# Design review of a minibinder against a SiaC family protein

The target was a SiaC family regulatory phosphoprotein domain-containing protein from Bacteroidota.

Target sequence: MELVNLEGTKKTPDVTLDPTGKIKLGGRSIPEDASKFFNAILAWVVEYASSPKDSTRVDIALEYFNSGSAKYVMQILRELSEIKQNGKELIVNWYYEEGDDDILERGEYYASILNLDINFIETE

Starting binder sequence: QMTIKEIIFEKKREQYRILIKILLPLFKYFRENGILTEEIHKIFIIIIESLFDKMQKAKIEMQ

In silico complex, binder last:
């Protein structure tokens, strides 16, 4: 599997897909065509989760994302949740700015729907 | 100091937030008691995603 690093733009997040077990989404996600942006990312995640490392760290530090991106963020987390269900370590960190109840509450929703332990980390 | 417009839309956002906070424990109850069918699961997601979308739209309209 290849290492993927995408630099963020005004409309798309920075992305790290590291086959050693590191996955990161950061910044803002408001792509005009969410499927065009996220499909390759989701495919990478599906392949990684089929034969994961003993420990996987996921960092979600999205300052903002539109409803199209939200669909893919949930699906990415759903695919990664299989890692823990199959007995490998999965660490999910969800970062939110102080006072950004909308981002925090979105992460809490995903944790509930996916039955997934998420560490909520407040930032300044 | 919040404007009248900001107060109105923030109250709307809080109403949607309250509904989400009610729906999530209910979803958990259905799952834990084995009554979360595939159709019910889909309905929960559709409703909750709609509420998040309304919260986001109301935030944009405040600005």
């Amino acid at each position: 599997m290849e290492l993927v690093n995408l630099e963020g733009t005004k409309k798309t997040p920075d992305v790290t897909l590291d086959p050693t077990g590191k996955i990161k989404l950061g910044g803002r996600s408001i792509p005009e065509d969410a499927s065009k942006f996220f499909n390759a990312i989701l495919a990478w995640v599906v392949e990684y989760a089929s034969s994961p490392k003993d420990s996987t760290r996921v960092d979600i530090a999205l300052e903002y994302f539109n409803s199209g991106s939200a669909k893919y963020v949930m699906q990415i987390l759903r695919e990664l949740s299989e890692i823990k269900q199959n007995g490998k370590e999965l660490i999910v960190n969800w970062y939110y700015e102080e006072g950004d109840d909308d981002i925090l509450e979105r992460g809490e929703y995903y944790a509930s729907i996916l039955n997934l332990d998420i560490n909520f980390i407040e930032t300044e | 100091q919040m404007t009248i417009k900001e107060i109105i839309f923030e109250k709307k956002r809080e109403q949607y937030r309250i509904l989400i906070k009610i729906l999530l424990p209910l979803f958990k109850y259905f799952r834990e008691n084995g009554i979360l069918t595939e159709e019910i699961h889909k309905i929960f997601i559709i409703i909750i995603e709609s509420l998040f979308d309304k919260m986001q739209k109301a935030k944009i309209e405040m600005q």

All structures and binding outcomes here were predicted by computation, and none was measured.

## Step 1: histidine 41 to glutamine

Per the model, changing histidine 41 to glutamine probably enhanced recognition of the target. On the binder's second helix, His41 had only grazed target Arg78 and Ile113, and Gln41 made no lasting contact. On the first helix, however, binder Leu24 gained packing against target Ile113, so the benefit may have come from a small shift in how the helices sat. This design became the baseline.

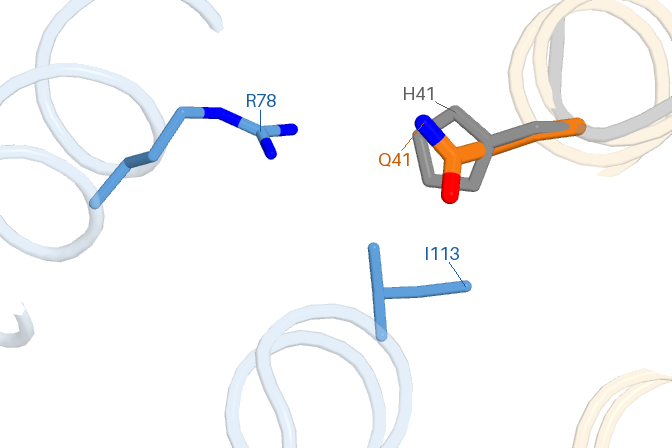
Histidine 41 to glutamine near target Arg78 and Ile113, with the old side chain gray, the new one orange and target residues blue. Each close-up shows one of several predicted models, with close polar atoms joined by dashes; the text goes by what most predictions agree on, which may be fewer bonds.

## Step 2: leucine 24 to asparagine

With leucine 24 changed to asparagine, the target was predicted to be engaged far less well than by the baseline. Binder Leu24 had rested against target Tyr109 and Ile113, whereas Asn24 reached only Tyr109. Binder Arg17 also lost its salt bridge to target Glu105, and new packing by binder Lys21, Phe27 and Met55 did not compensate. A polar amide was probably a poor match for this hydrophobic patch, and leucine stayed.

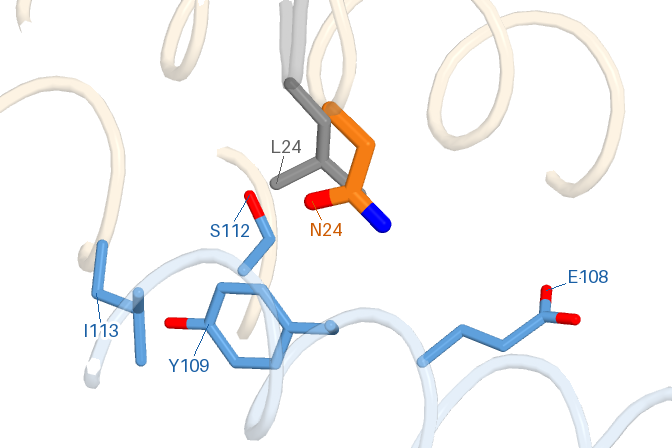
Leucine 24 to asparagine beside target Glu108, Tyr109, Ser112 and Ile113.

## Step 3: methionine 55 to lysine

Under the substitution of methionine 55 to lysine, predicted affinity went down. Met55, on the binder's second helix, had brushed target Asp102 and Glu105. Lys55 formed salt bridges with both, while binder Asp53 lost a hydrogen bond to target Ser67. Charged groups must shed water to pair, and the new bridges may not have repaid that cost at acids already served by binder arginines. Methionine was retained.

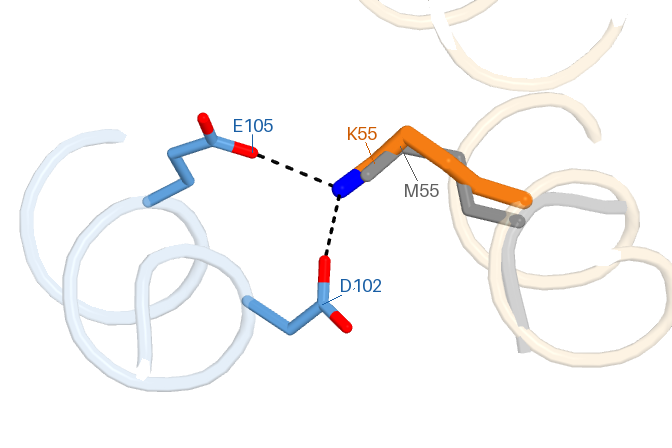
Methionine 55 to lysine with target Asp102 and Glu105.

## Step 4: isoleucine 60 to alanine

The model indicated that changing isoleucine 60 to alanine probably left recognition intact. Near the end of the binder's second helix, Ile60 had made glancing contact with target Tyr64, which alanine did not maintain. The bond from binder Asp53 to target Ser67 disappeared again, suggesting that neither contact mattered much. The baseline was unchanged.

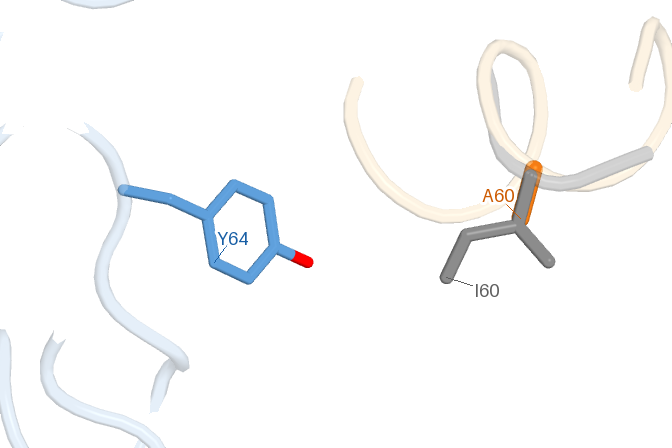
Isoleucine 60 to alanine near target Tyr64.

## Step 5: arginine 13 to methionine

With arginine 13 changed to methionine, modelled engagement was far weaker than the baseline's. Arg13, on the binder's first helix, had formed a salt bridge with target Asp102. Methionine offered a long side chain without the charge and found no stable partner. No other contact changed, which pointed to the missing bridge as the cause. Arginine was kept.

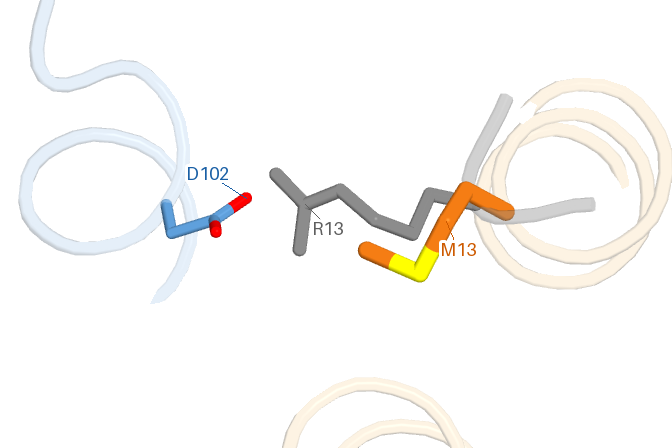
Arginine 13 to methionine with target Asp102.

## Step 6: isoleucine 45 to tryptophan, aspartate 53 to histidine and glutamine 56 to histidine

Under isoleucine 45 to tryptophan, aspartate 53 to histidine and glutamine 56 to histidine, computed affinity fell sharply. All three lay on the binder's second helix. Ile45 had packed against target Ile113, but the bulkier Trp45 lay against target Lys71 and Met74. His53 lost the hydrogen bond to target Ser67, and His56 kept the contacts with target Tyr64 but lost the bond to the backbone of target Phe65.

Elsewhere, binder Glu49 lost its hydrogen bond and packing with target Tyr109, and binder Arg31 came away from target Asn115. The tryptophan may have displaced the helix, although its effect could not be separated from the others. None was carried forward.

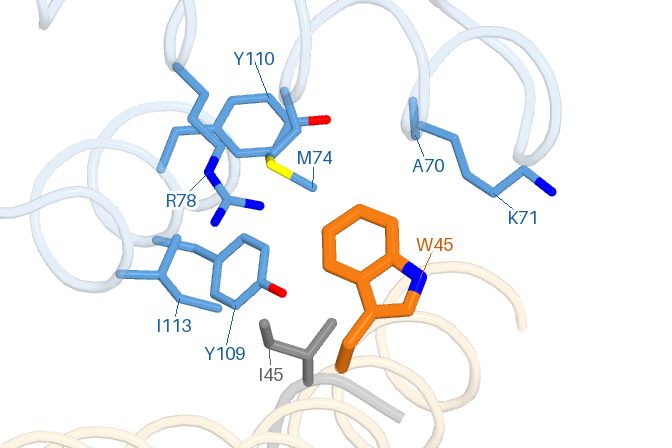
Isoleucine 45 to tryptophan among target residues including Lys71, Met74, Tyr109 and Ile113.

## Step 7: lysine 21 to threonine

Per the model, changing lysine 21 to threonine probably impaired recognition. Lys21, on the binder's first helix, had only just reached target Glu105, and Thr21 held no contact. Binder Asp53 also lost its bond to target Ser67, but that loss had been tolerated in step 4. The contacts explained little; weaker attraction to the acidic surface or threonine's lower preference for helices may have contributed. Lysine stayed.

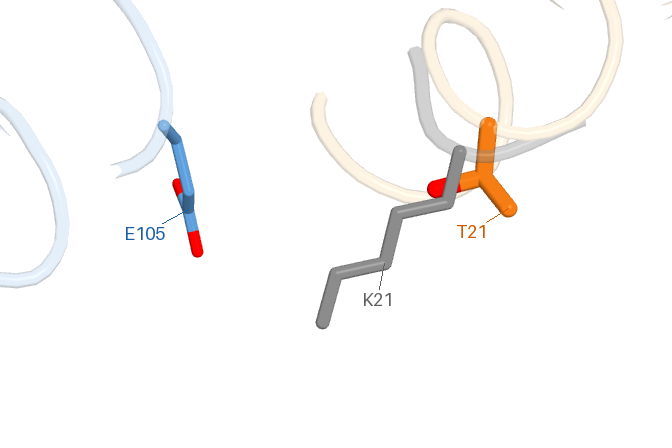
Lysine 21 to threonine near target Glu105.

## Step 8: arginine 31 to serine, glutamate 49 to valine and glutamine 56 to leucine

With arginine 31 to serine, glutamate 49 to valine and glutamine 56 to leucine in place, predicted engagement was far worse than the baseline's. Binder Arg31 had bonded to the target backbone at Ser112 and Ile113, binder Glu49 to target Arg106 and Tyr109, and binder Gln56 to target Tyr64 and the Phe65 backbone. The model could not place the variant reliably, so its contacts were unknown. Removing polar anchors at both ends and the middle of the interface was plausibly too much at once. The set was dropped.

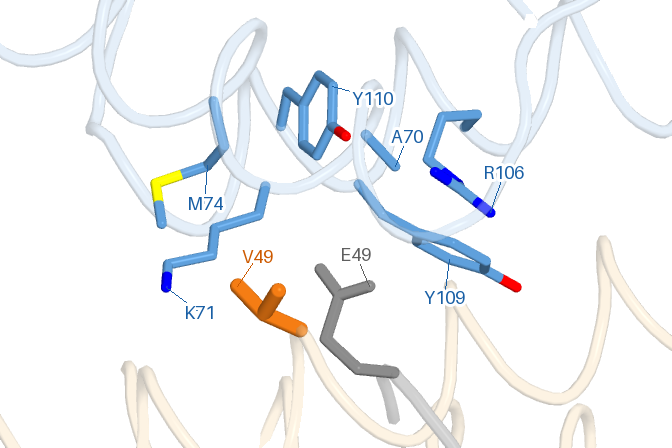
Glutamate 49 to valine with target residues including Lys71, Met74, Arg106 and Tyr109.

## Step 9: arginine 31 to tyrosine

Under arginine 31 to tyrosine, expected affinity dropped steeply. From late in the binder's first helix, Arg31 had hydrogen-bonded to the backbone of target Ser112 and Ile113 and leaned against target Asn115. Tyr31 kept none of this, and binder Leu24 lost its packing with target Ile113. A rigid ring apparently could not reproduce arginine's flexible reach and multiple hydrogen-bond donors. The baseline stood.

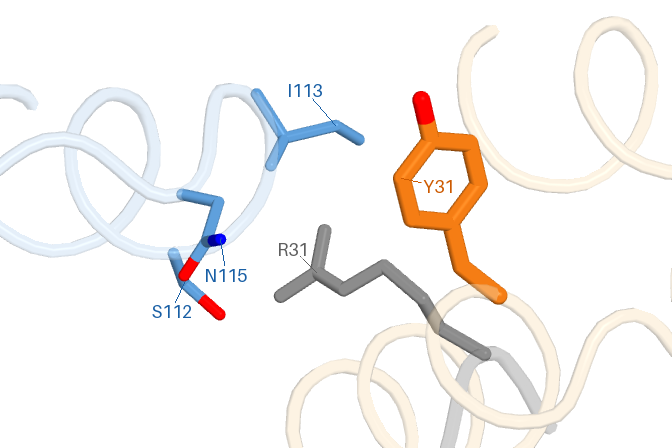
Arginine 31 to tyrosine beside target Ser112, Ile113 and Asn115.

## Step 10: phenylalanine 27 to histidine

According to the model, changing phenylalanine 27 to histidine probably improved recognition. Both rings packed against target Ile113 from the binder's first helix. With histidine present, binder Gln41 gained a hydrogen bond to the backbone of that same isoleucine, while binder Leu24 lost contact with it. The smaller, more polar ring may have let Gln41 approach the backbone. His27 joined Gln41 in the baseline.

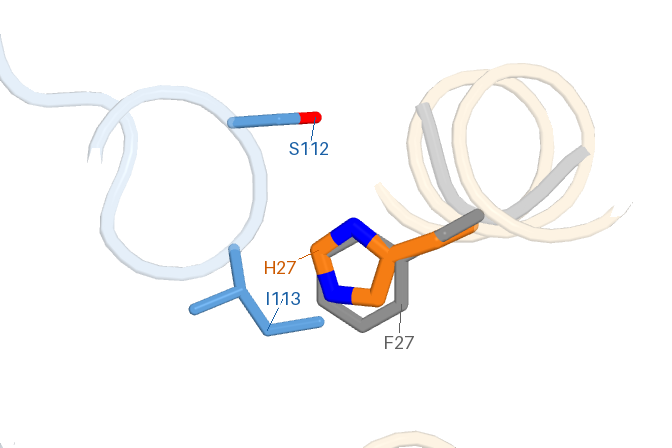
Phenylalanine 27 to histidine with target Ser112 and Ile113.

## Step 11: leucine 19 to glutamine, tyrosine 29 to glutamine and glutamate 49 to aspartate

With leucine 19 to glutamine, tyrosine 29 to glutamine and glutamate 49 to aspartate in place, the target was predicted to be engaged better than by the baseline. Positions 19 and 29, on the binder's first helix, had no persistent target contact before or after. On the second helix, the shorter Asp49 kept the hydrogen bond to target Tyr109 but gave up packing against that ring and the salt bridge to target Arg106.

These contacts did not explain the gain, and no single substitution could be credited, though the bridge appeared dispensable in this combination. All three entered the baseline.

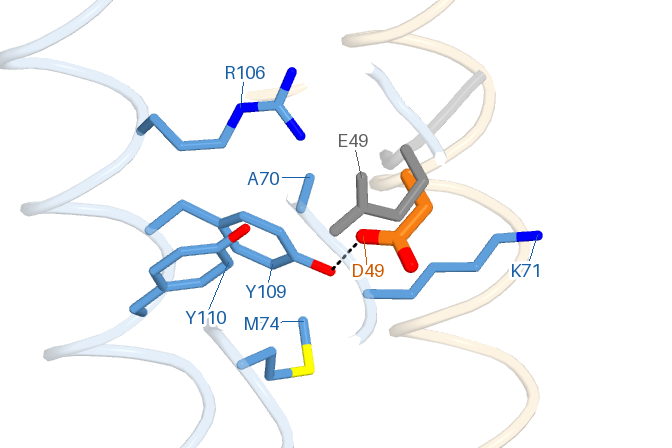
Glutamate 49 to aspartate among target residues including Met74, Arg106, Tyr109 and Tyr110.

## Step 12: arginine 31 to threonine

Under arginine 31 to threonine, predicted affinity declined. In this baseline, binder Arg31 had bonded to the backbone of target Ser112 and packed against target Asn115. Thr31 held neither contact and was probably too short to reach. As with tyrosine, the result suggested a need for a long, flexible donor, and arginine remained.

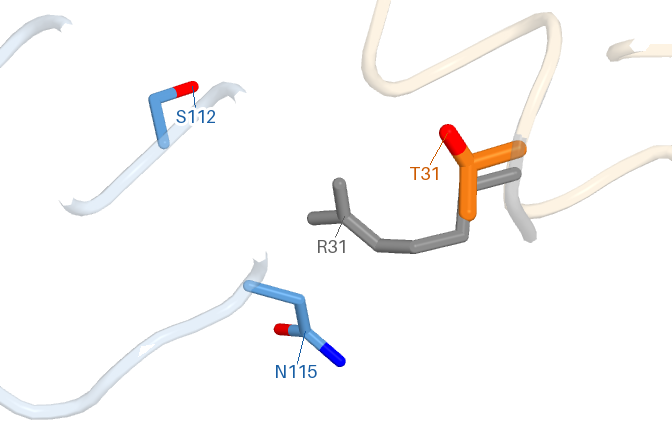
Arginine 31 to threonine near target Ser112 and Asn115.

## Step 13: methionine 55 to glutamate

Per the model, changing methionine 55 to glutamate probably impaired recognition severely. Where binder Met55 had lightly touched target Asp102 and Glu105, Glu55 put a negative charge close to Asp102. Binder Arg17 also stopped packing against target Glu105. Since lysine had lost ground too, the position seemed to prefer a neutral side chain, with repulsion likely adding to glutamate's penalty. The substitution was discarded.

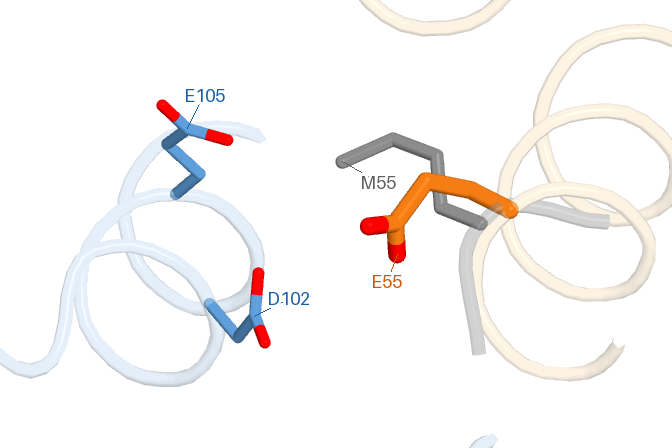
Methionine 55 to glutamate beside target Asp102 and Glu105.

## Step 14: methionine 2 to leucine, glutamate 38 to proline and serine 50 to aspartate

With methionine 2 to leucine, glutamate 38 to proline and serine 50 to aspartate in place, modelled engagement was about equal to the baseline's. Binder position 2, in a loop, and position 50, on the second helix, had no settled target contact in either form. Binder Glu38 had skimmed target Arg78, and Pro38 held no contact. Proline may have been tolerated because it sat near the start of the second helix, where it disrupts little backbone bonding. The set was not adopted.

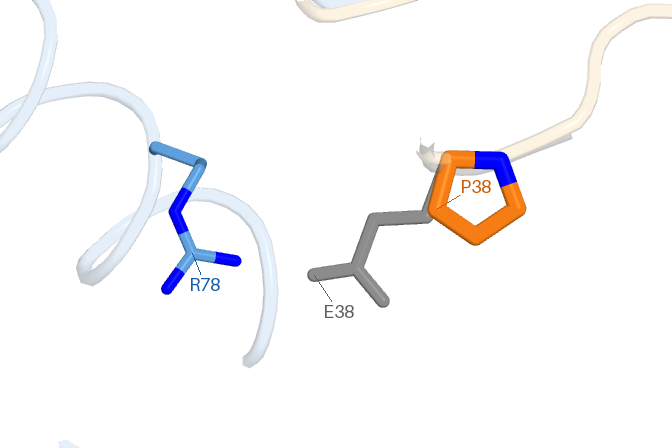
Glutamate 38 to proline near target Arg78.

## Step 15: arginine 17 to alanine

Under arginine 17 to alanine, computed affinity went down. Arg17, on the binder's first helix, had formed salt bridges with target Asp102 and Glu105 and packed against the latter. Alanine lost all of these. Binder Arg13 picked up a bridge to target Glu105, which may have cushioned the loss, but one arginine apparently could not do the work of both. Arg17 was kept.

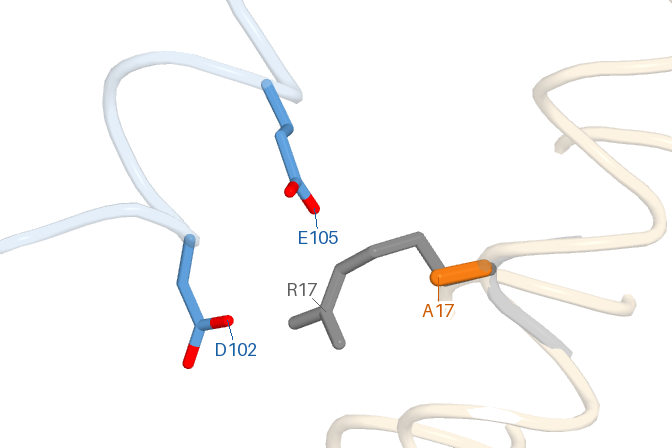
Arginine 17 to alanine with target Asp102 and Glu105.

## Step 16: aspartate 53 to glutamine

In the model, changing aspartate 53 to glutamine probably left recognition much as it was. Asp53, on the binder's second helix, had only marginal contact with target Ser67 in this baseline. The longer Gln53 packed against that serine without evident benefit, again suggesting a minor contact. The baseline kept aspartate.

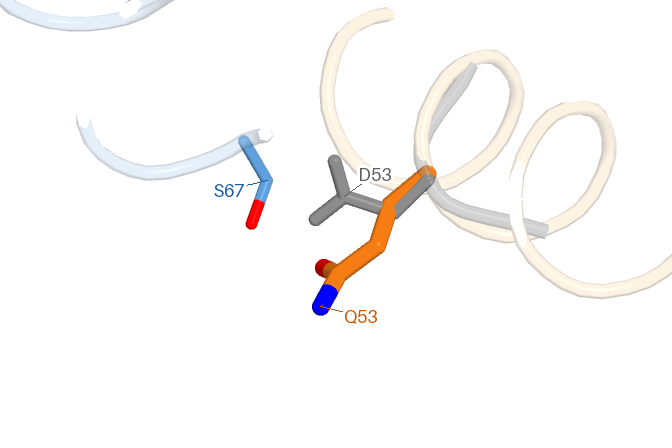
Aspartate 53 to glutamine beside target Ser67.

## The substitutions carried forward

The best design was the baseline set in step 11, predicted to bind far better than the start and with a confidently modelled interface. It carried leucine 19 to glutamine, phenylalanine 27 to histidine, tyrosine 29 to glutamine, histidine 41 to glutamine and glutamate 49 to aspartate.

Final binder sequence: QMTIKEIIFEKKREQYRIQIKILLPLHKQFRENGILTEEIQKIFIIIIDSLFDKMQKAKIEMQ

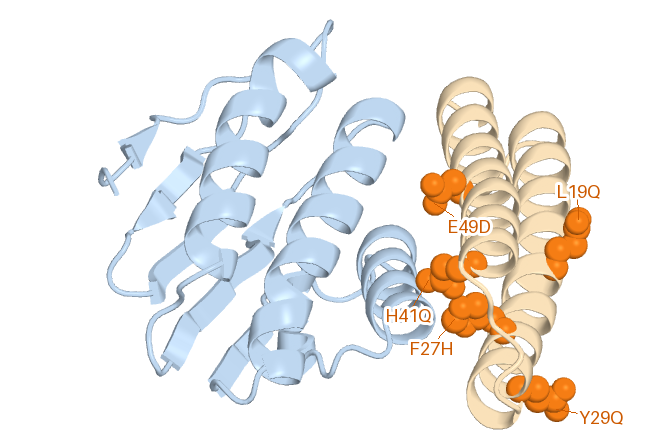
The whole final complex, with the target pale blue, the binder pale orange and side chains that differ from the start as orange spheres.

## What the predictions favored

Opposite target Asp102 and Glu105, the predictions favored arginines at binder positions 13 and 17, lysine at 21 and uncharged methionine at 55. Binder Lys59 also bridged to target Asp102 in the final model, but was never varied.

Around target Tyr109 and Ile113, they favored hydrophobic leucine at binder position 24, histidine over phenylalanine at 27 and glutamine over histidine at 41. Binder Ile45, Ile48 and Phe52 supplied further nonpolar packing, and Asp49 hydrogen-bonded to target Tyr109, although none of these four was tested alone. At the ends of the interface, long polar side chains bonded to the target backbone: binder Arg31 at Ser112 and binder Gln56 at Phe65, with firmer evidence for Arg31.

The predictions argued against removing binder Arg13, Arg17 or Arg31, making position 24 polar, or placing either charge at 55, even one that added salt bridges. Bulk at 45 and replacement of Gln56 were suspect only from combined substitutions. Binder positions 2, 38, 50, 53 and 60 tolerated the substitutions tried and appeared to offer the most freedom.